# Side-chain replacements in a nanobody against a SapC family protein

The target, a SapC family protein from Alteromonadales: MSNYKALDCVTHQTLKVRNQYGKEFGDNINQVLVFPTEFESLHREYPIFFRHSATAGYYAVCILGFDKSENLFLDNTHWAARYIPAMSMRGPFALQLITNTSDQHTMADPIVMVDIDDARISSEIGEPVFKTHGGYTPYFEQIMQAMQRIHVGSHSAGDFFAMLTKFDLIEPVEIAVNLGQMGTCSMANLFTISRERLAALGAEELHELNGLGLLEHCFAVVSSAGNIAHLVNMKMHSSHSPKL

The starting nanobody: EVQLVESGGGLVQAGDSLRLSCTASGRTLSNAFVAWFRQAPGKEREFVSVINPSNGATDYADSVRGRFSISADSAKNTVYLQMNSLKPEDTAVYYCAVSQPVYGVPGYDERDYFHWGQGTQVTVSS

The target's site spans strands (including Tyr4, Leu33 and Ala94 to Gln96), helices (Met87, Arg90, Ile150, His151) and loops (Met1, Ser2, Phe35, Thr55, Leu97 to Thr99). Numbering runs sequentially along each chain, without an antibody scheme. All structures and binding changes here are predictions, not measurements.

## Phenylalanine 114 to arginine

Problem: What is the expected affinity change for this CDR3 replacement?

Solution: A large decrease, so the starting design remains the current lead. Phe114 rests against target Tyr4, Ala94, Leu95 and Gln96, whereas the variant cannot be placed reliably. A charged side chain probably suits this largely nonpolar patch poorly.

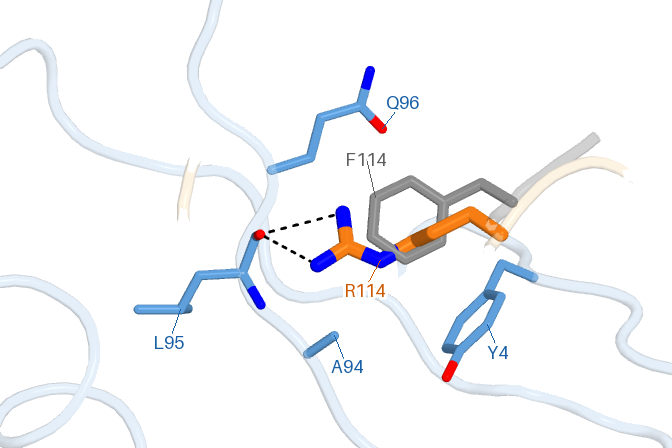
Phenylalanine 114 to arginine beside target Tyr4, Ala94, Leu95 and Gln96, with the old side chain gray, the new orange and target residues blue. These views use one predicted model apiece and draw its polar contacts as dashes; a bond that most other predictions lack is treated as absent in the text.

## Glycine 104 to valine, tyrosine 108 to glutamate

Problem: Rank this CDR3 variant against the current lead: which is predicted to bind more strongly?

Solution: Neither, so the lead stays. Tyr108's packing on target Ser53 disappears, and neither new residue keeps a lasting contact. The nanobody shifts, bringing its Val102 against target Phe35 and Ser154 and its Tyr103 against Met87, which may compensate.

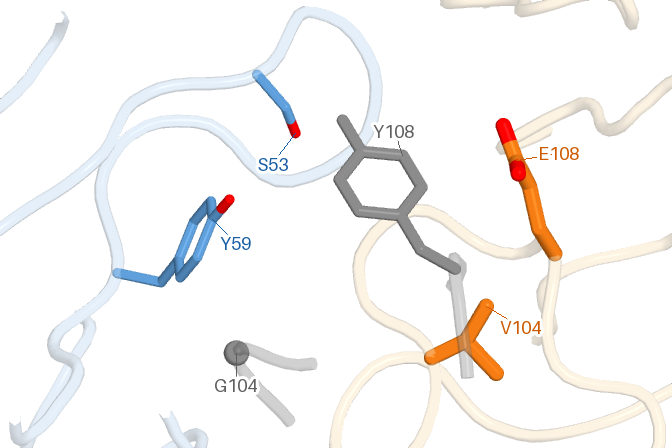
Glycine 104 to valine and tyrosine 108 to glutamate, with target Ser53 and Tyr59.

## Leucine 29 to serine, glycine 104 to lysine

Problem: Which direction does modelled binding move with Ser29 in CDR1 and Lys104 in CDR3?

Solution: Upward, and this design becomes the current lead. Ser29 hydrogen-bonds to target Thr99, where leucine had no stable partner. Lys104 lies against target Ala56, which glycine only grazed. Nearby, the binder's Val102 gains contacts with target His151 and Ser154. Neither replacement can be credited alone.

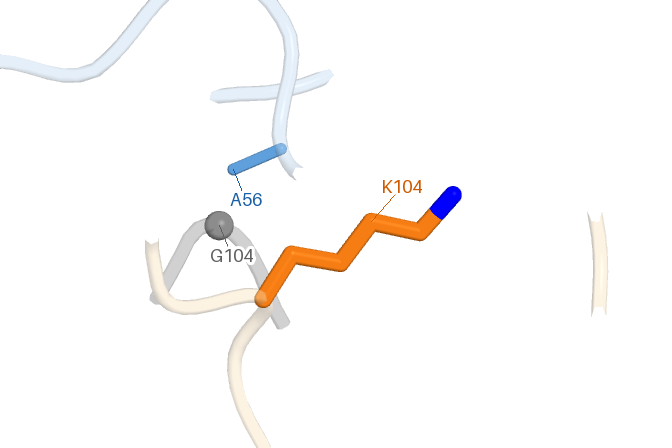
Glycine 104 to lysine, with target Ala56.

## Serine 29 to lysine, tyrosine 103 to aspartate

Problem: Consider Lys29 in CDR1 with Asp103 in CDR3. Is the pair predicted to raise, lower or preserve binding?

Solution: It lowers binding and is dropped. Lys29 loses the hydrogen bond to target Thr99. Tyr103 nestles among target Leu33, Phe35, Met87 and Ile150, hydrophobic contacts that the short, charged aspartate gives up. Either loss could contribute.

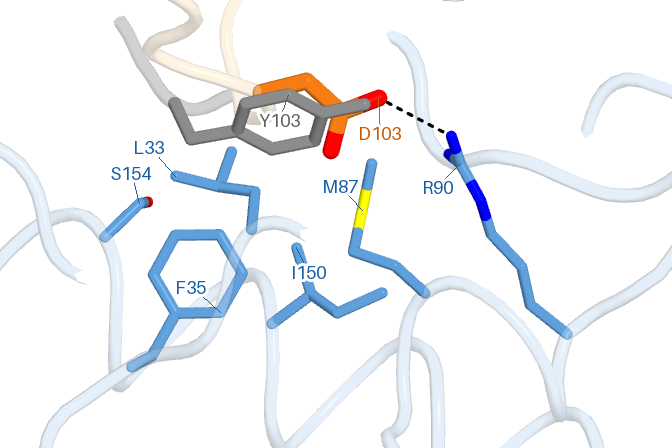
Tyrosine 103 to aspartate, with target Leu33, Phe35, Met87 and Ile150.

## Tyrosine 103 to lysine, tyrosine 113 to leucine

Problem: How would these CDR3 replacements change the modelled interaction?

Solution: They would weaken it greatly, so both are discarded. No reliable binding arrangement emerges. Lysine puts a charge in place of Tyr103's well-packed ring, a plausible cause. Tyr113 bonds to target Ser2 through its backbone, but its replacement may also matter.

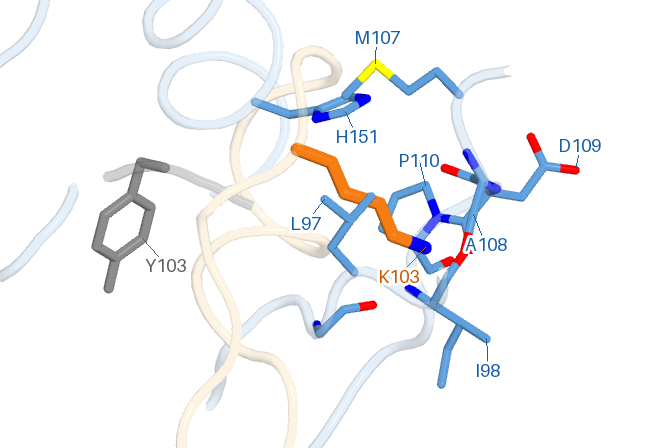
Tyrosine 103 to lysine, with the variant overlaid on the earlier pose near target Gln96, Leu97 and His151.

## Tyrosine 103 to phenylalanine

Problem: What affinity change is expected with Phe103 in CDR3?

Solution: A decrease, so tyrosine stays. Both rings touch target Leu33, Phe35, Met87 and Ile150, so packing does not explain the difference. Phenylalanine lacks only the hydroxyl, suggesting that this polar group contributes.

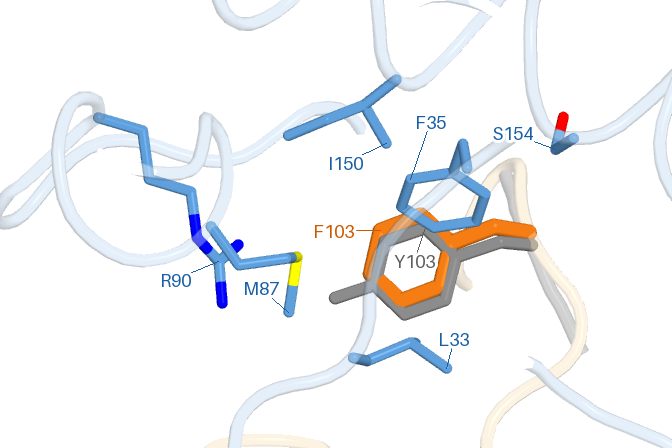
Tyrosine 103 to phenylalanine, with target Leu33, Phe35, Met87, Arg90 and Ile150.

## Serine 30 to tyrosine

Problem: Which is predicted to bind more strongly, this CDR1 variant or the current lead?

Solution: The lead, which is kept. Ser30 only brushes target Thr99, while Tyr30 lies against Leu97, Ile98, Thr99 and Met107 and forms a backbone hydrogen bond with Leu97. Elsewhere, the binder's Glu1 loses its salt bridge to target Lys5, and packing on target Met1 and Leu95 is reduced. The bulky ring may gain its contacts at the expense of the overall fit.

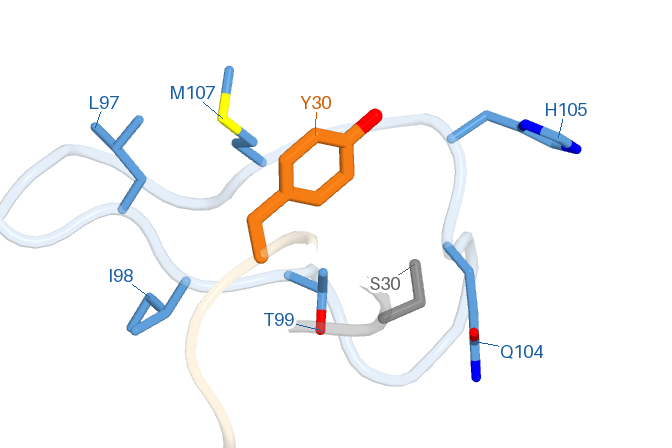
Serine 30 to tyrosine, with the old binder overlaid on the new pose near target Leu97, Ile98, Thr99 and Met107.

## Serine 29 to leucine, phenylalanine 114 to leucine

Problem: Which way does predicted binding move with leucines at these CDR1 and CDR3 positions?

Solution: It stays about level, and the lead is unchanged. Leu29 forfeits the hydrogen bond to target Thr99. Leu114 keeps target Tyr4 and Gln96 but loses Ala94. A new hydrogen bond from the binder's His115 to target Gln96 may offset these losses.

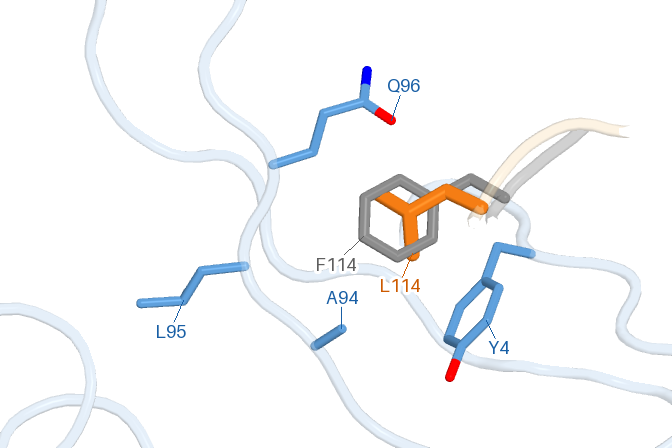
Phenylalanine 114 to leucine, with target Tyr4, Ala94, Leu95 and Gln96.

## Asparagine 52 to aspartate, proline 106 to glycine

Problem: Consider Asp52 in CDR2 with Gly106 in CDR3. Do they raise, lower or preserve computed binding?

Solution: They lower it and are not kept. Asp52 loses asparagine's faint contact with target Thr55. Gly106 retains the backbone hydrogen bond to Thr55 but loses proline's packing on target Tyr59. Glycine may also loosen the loop, though the two effects cannot be separated.

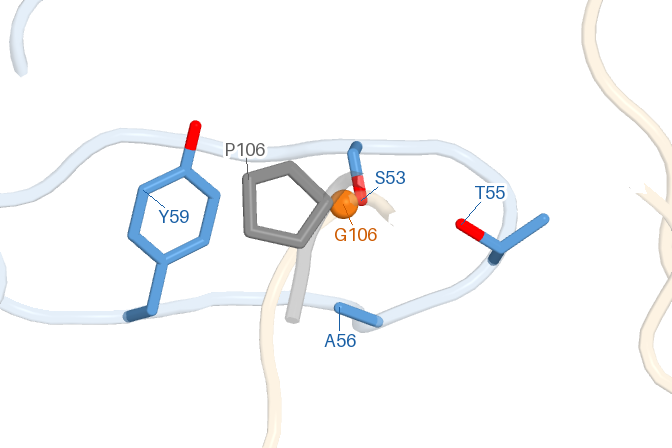
Proline 106 to glycine, with target Ser53, Thr55, Ala56 and Tyr59.

## Valine 102 to aspartate

Problem: How would Asp102 in CDR3 change the predicted interaction?

Solution: It would strengthen it, making this design the current lead. Aspartate loses valine's contact with target Pro110 but keeps the packing on Leu95, Leu97 and His151 and the backbone bond to Ser154. It adds a hydrogen bond to His151, the likely source of the gain, since a carboxylate can accept one where valine's side chain cannot.

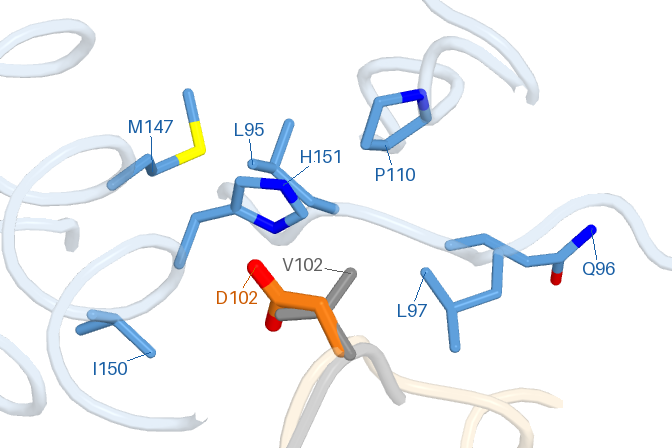
Valine 102 to aspartate, with target Leu95, Leu97, Pro110 and His151.

## Proline 101 to leucine

Problem: What is the expected affinity change with Leu101 in CDR3?

Solution: None to speak of, so proline stays. Both residues only skim target Leu95 and Leu97, and leucine also grazes Ala94. The position seems too loosely engaged for extra hydrophobic bulk to help.

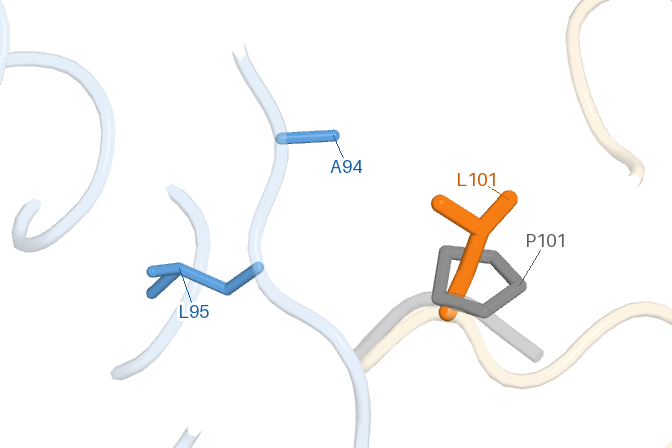
Proline 101 to leucine, with target Ala94 and Leu95.

## Arginine 111 to asparagine, tyrosine 113 to phenylalanine

Problem: Rank this CDR3 variant against the current lead: which has stronger predicted binding?

Solution: The lead, by a wide margin, and it stays. The variant finds no dependable pose. In the lead, Arg111 lightly touches target Tyr4, Gly26 and Ile29, and Tyr113 bonds to Ser2 through its backbone. These contacts do not explain so large a drop; the side chains may help shape the loop.

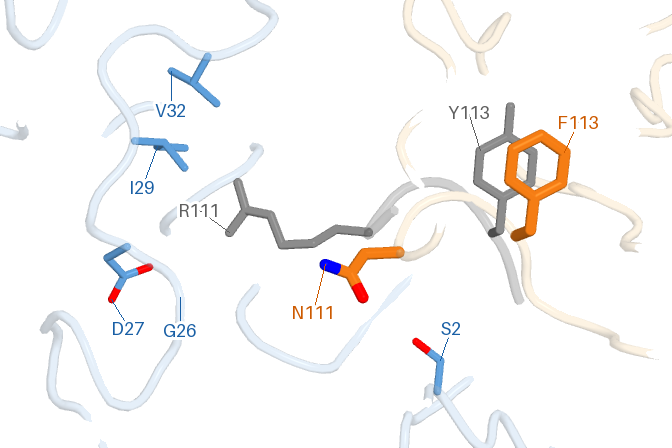
Arginine 111 to asparagine and tyrosine 113 to phenylalanine, with target Ser2, Gly26 and Ile29.

## Threonine 58 to phenylalanine, tyrosine 108 to leucine

Problem: Which direction does modelled binding take with Phe58 in CDR2 and Leu108 in CDR3?

Solution: Downward, so neither is kept. Phe58, like threonine, hardly reaches target Ala54 and Thr55, and Leu108 loses a light contact with target Tyr59. The binder's Ser29 and Val50 also lose their contacts with target Thr99 and Thr55, but no clear cause stands out.

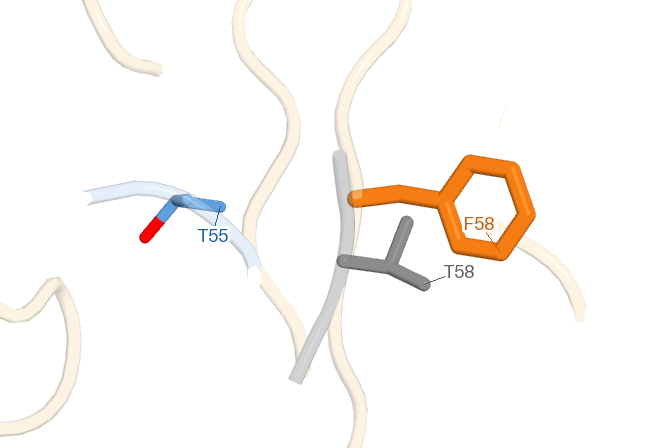
Threonine 58 to phenylalanine, with target Thr55.

## Arginine 27 to asparagine, aspartate 112 to tyrosine

Problem: Consider Asn27 in CDR1 with Tyr112 in CDR3. Are they expected to raise, lower or preserve binding?

Solution: They preserve it, and the lead stands. Asn27 settles against target Ile98, whereas arginine grazed Asn100 and Thr101. Tyr112 packs against target Met87, which aspartate scarcely reached. The added packing brings no evident net benefit.

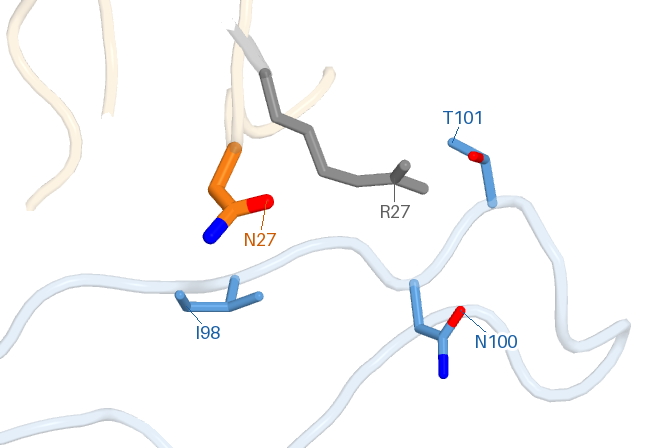
Arginine 27 to asparagine, with target Ile98, Asn100 and Thr101.

## Arginine 27 to isoleucine, phenylalanine 33 to valine

Problem: How would these CDR1 replacements change the computed interaction?

Solution: They would strengthen it, and this design becomes the current lead. Ile27 has no persistent target contact, and Val33 meets target Thr55 as phenylalanine did. The binder's Pro106 and Tyr108 gain packing on target Ala56 and Ser53, although its Ser29 loses the bond to Thr99. The pair may act indirectly, letting CDR3 sit closer.

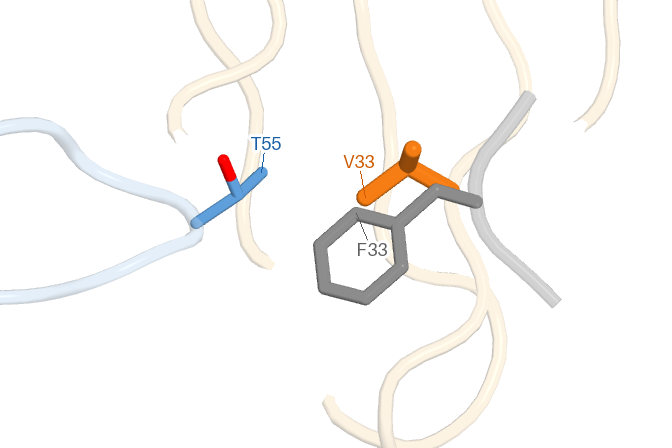
Phenylalanine 33 to valine, with target Thr55.

## Phenylalanine 114 to leucine

Problem: What affinity change is expected for Leu114 alone in CDR3?

Solution: A decrease, so phenylalanine stays. Leucine keeps target Tyr4 and picks up Met113, but loses Ala94 and Gln96. The flat ring probably covers this patch better. Leucine was tolerated alongside Leu29 in an earlier lead, so its cost appears to depend on context.

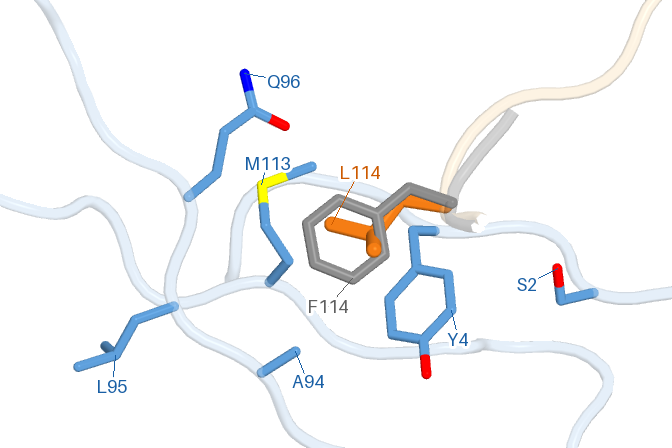
Phenylalanine 114 to leucine, with target Tyr4, Ala94, Gln96 and Met113.

## What the target wants

The best design carries Ile27, Ser29, Val33, Asp102 and Lys104, and is predicted to bind far more strongly than the starting nanobody, with a confidently modelled interface.

Its sequence: EVQLVESGGGLVQAGDSLRLSCTASGITSSNAVVAWFRQAPGKEREFVSVINPSNGATDYADSVRGRFSISADSAKNTVYLQMNSLKPEDTAVYYCAVSQPDYKVPGYDERDYFHWGQGTQVTVSS

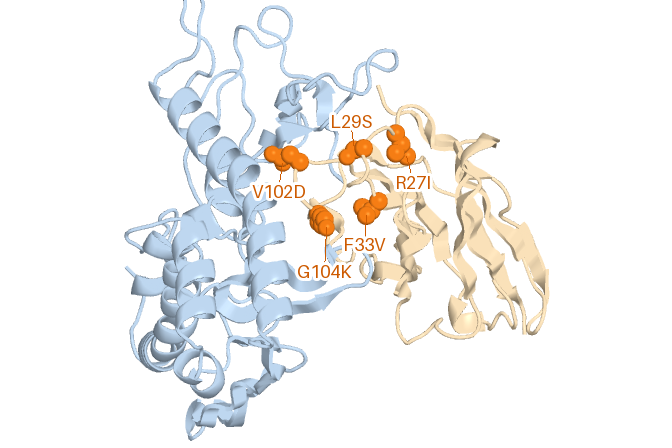
The final complex, with the target pale blue, the binder pale orange and side chains that differ from the start as orange spheres.

The predictions favor an interface carried mainly by CDR3. Binder position 103 prefers tyrosine, which packs among target Leu33, Phe35, Met87 and Ile150 and, in the best design, hydrogen-bonds to Arg90. Position 114 favors phenylalanine against target Tyr4, Ala94 and Gln96. Position 102 favors aspartate, bonding to target His151.

Proline at binder position 106 appears to suit the surface around target Thr55 and Tyr59, while the framework's Arg45, Tyr95 and Trp116 lie against target Met1. Ser29 with Lys104, and Ile27 with Val33, are supported only as pairs.

The predictions argue against arginine at 114, charged residues at 103 (tested only alongside other replacements), tyrosine at 30, and changing Arg111 and Tyr113 together. Extra contacts alone do not reliably improve predicted binding.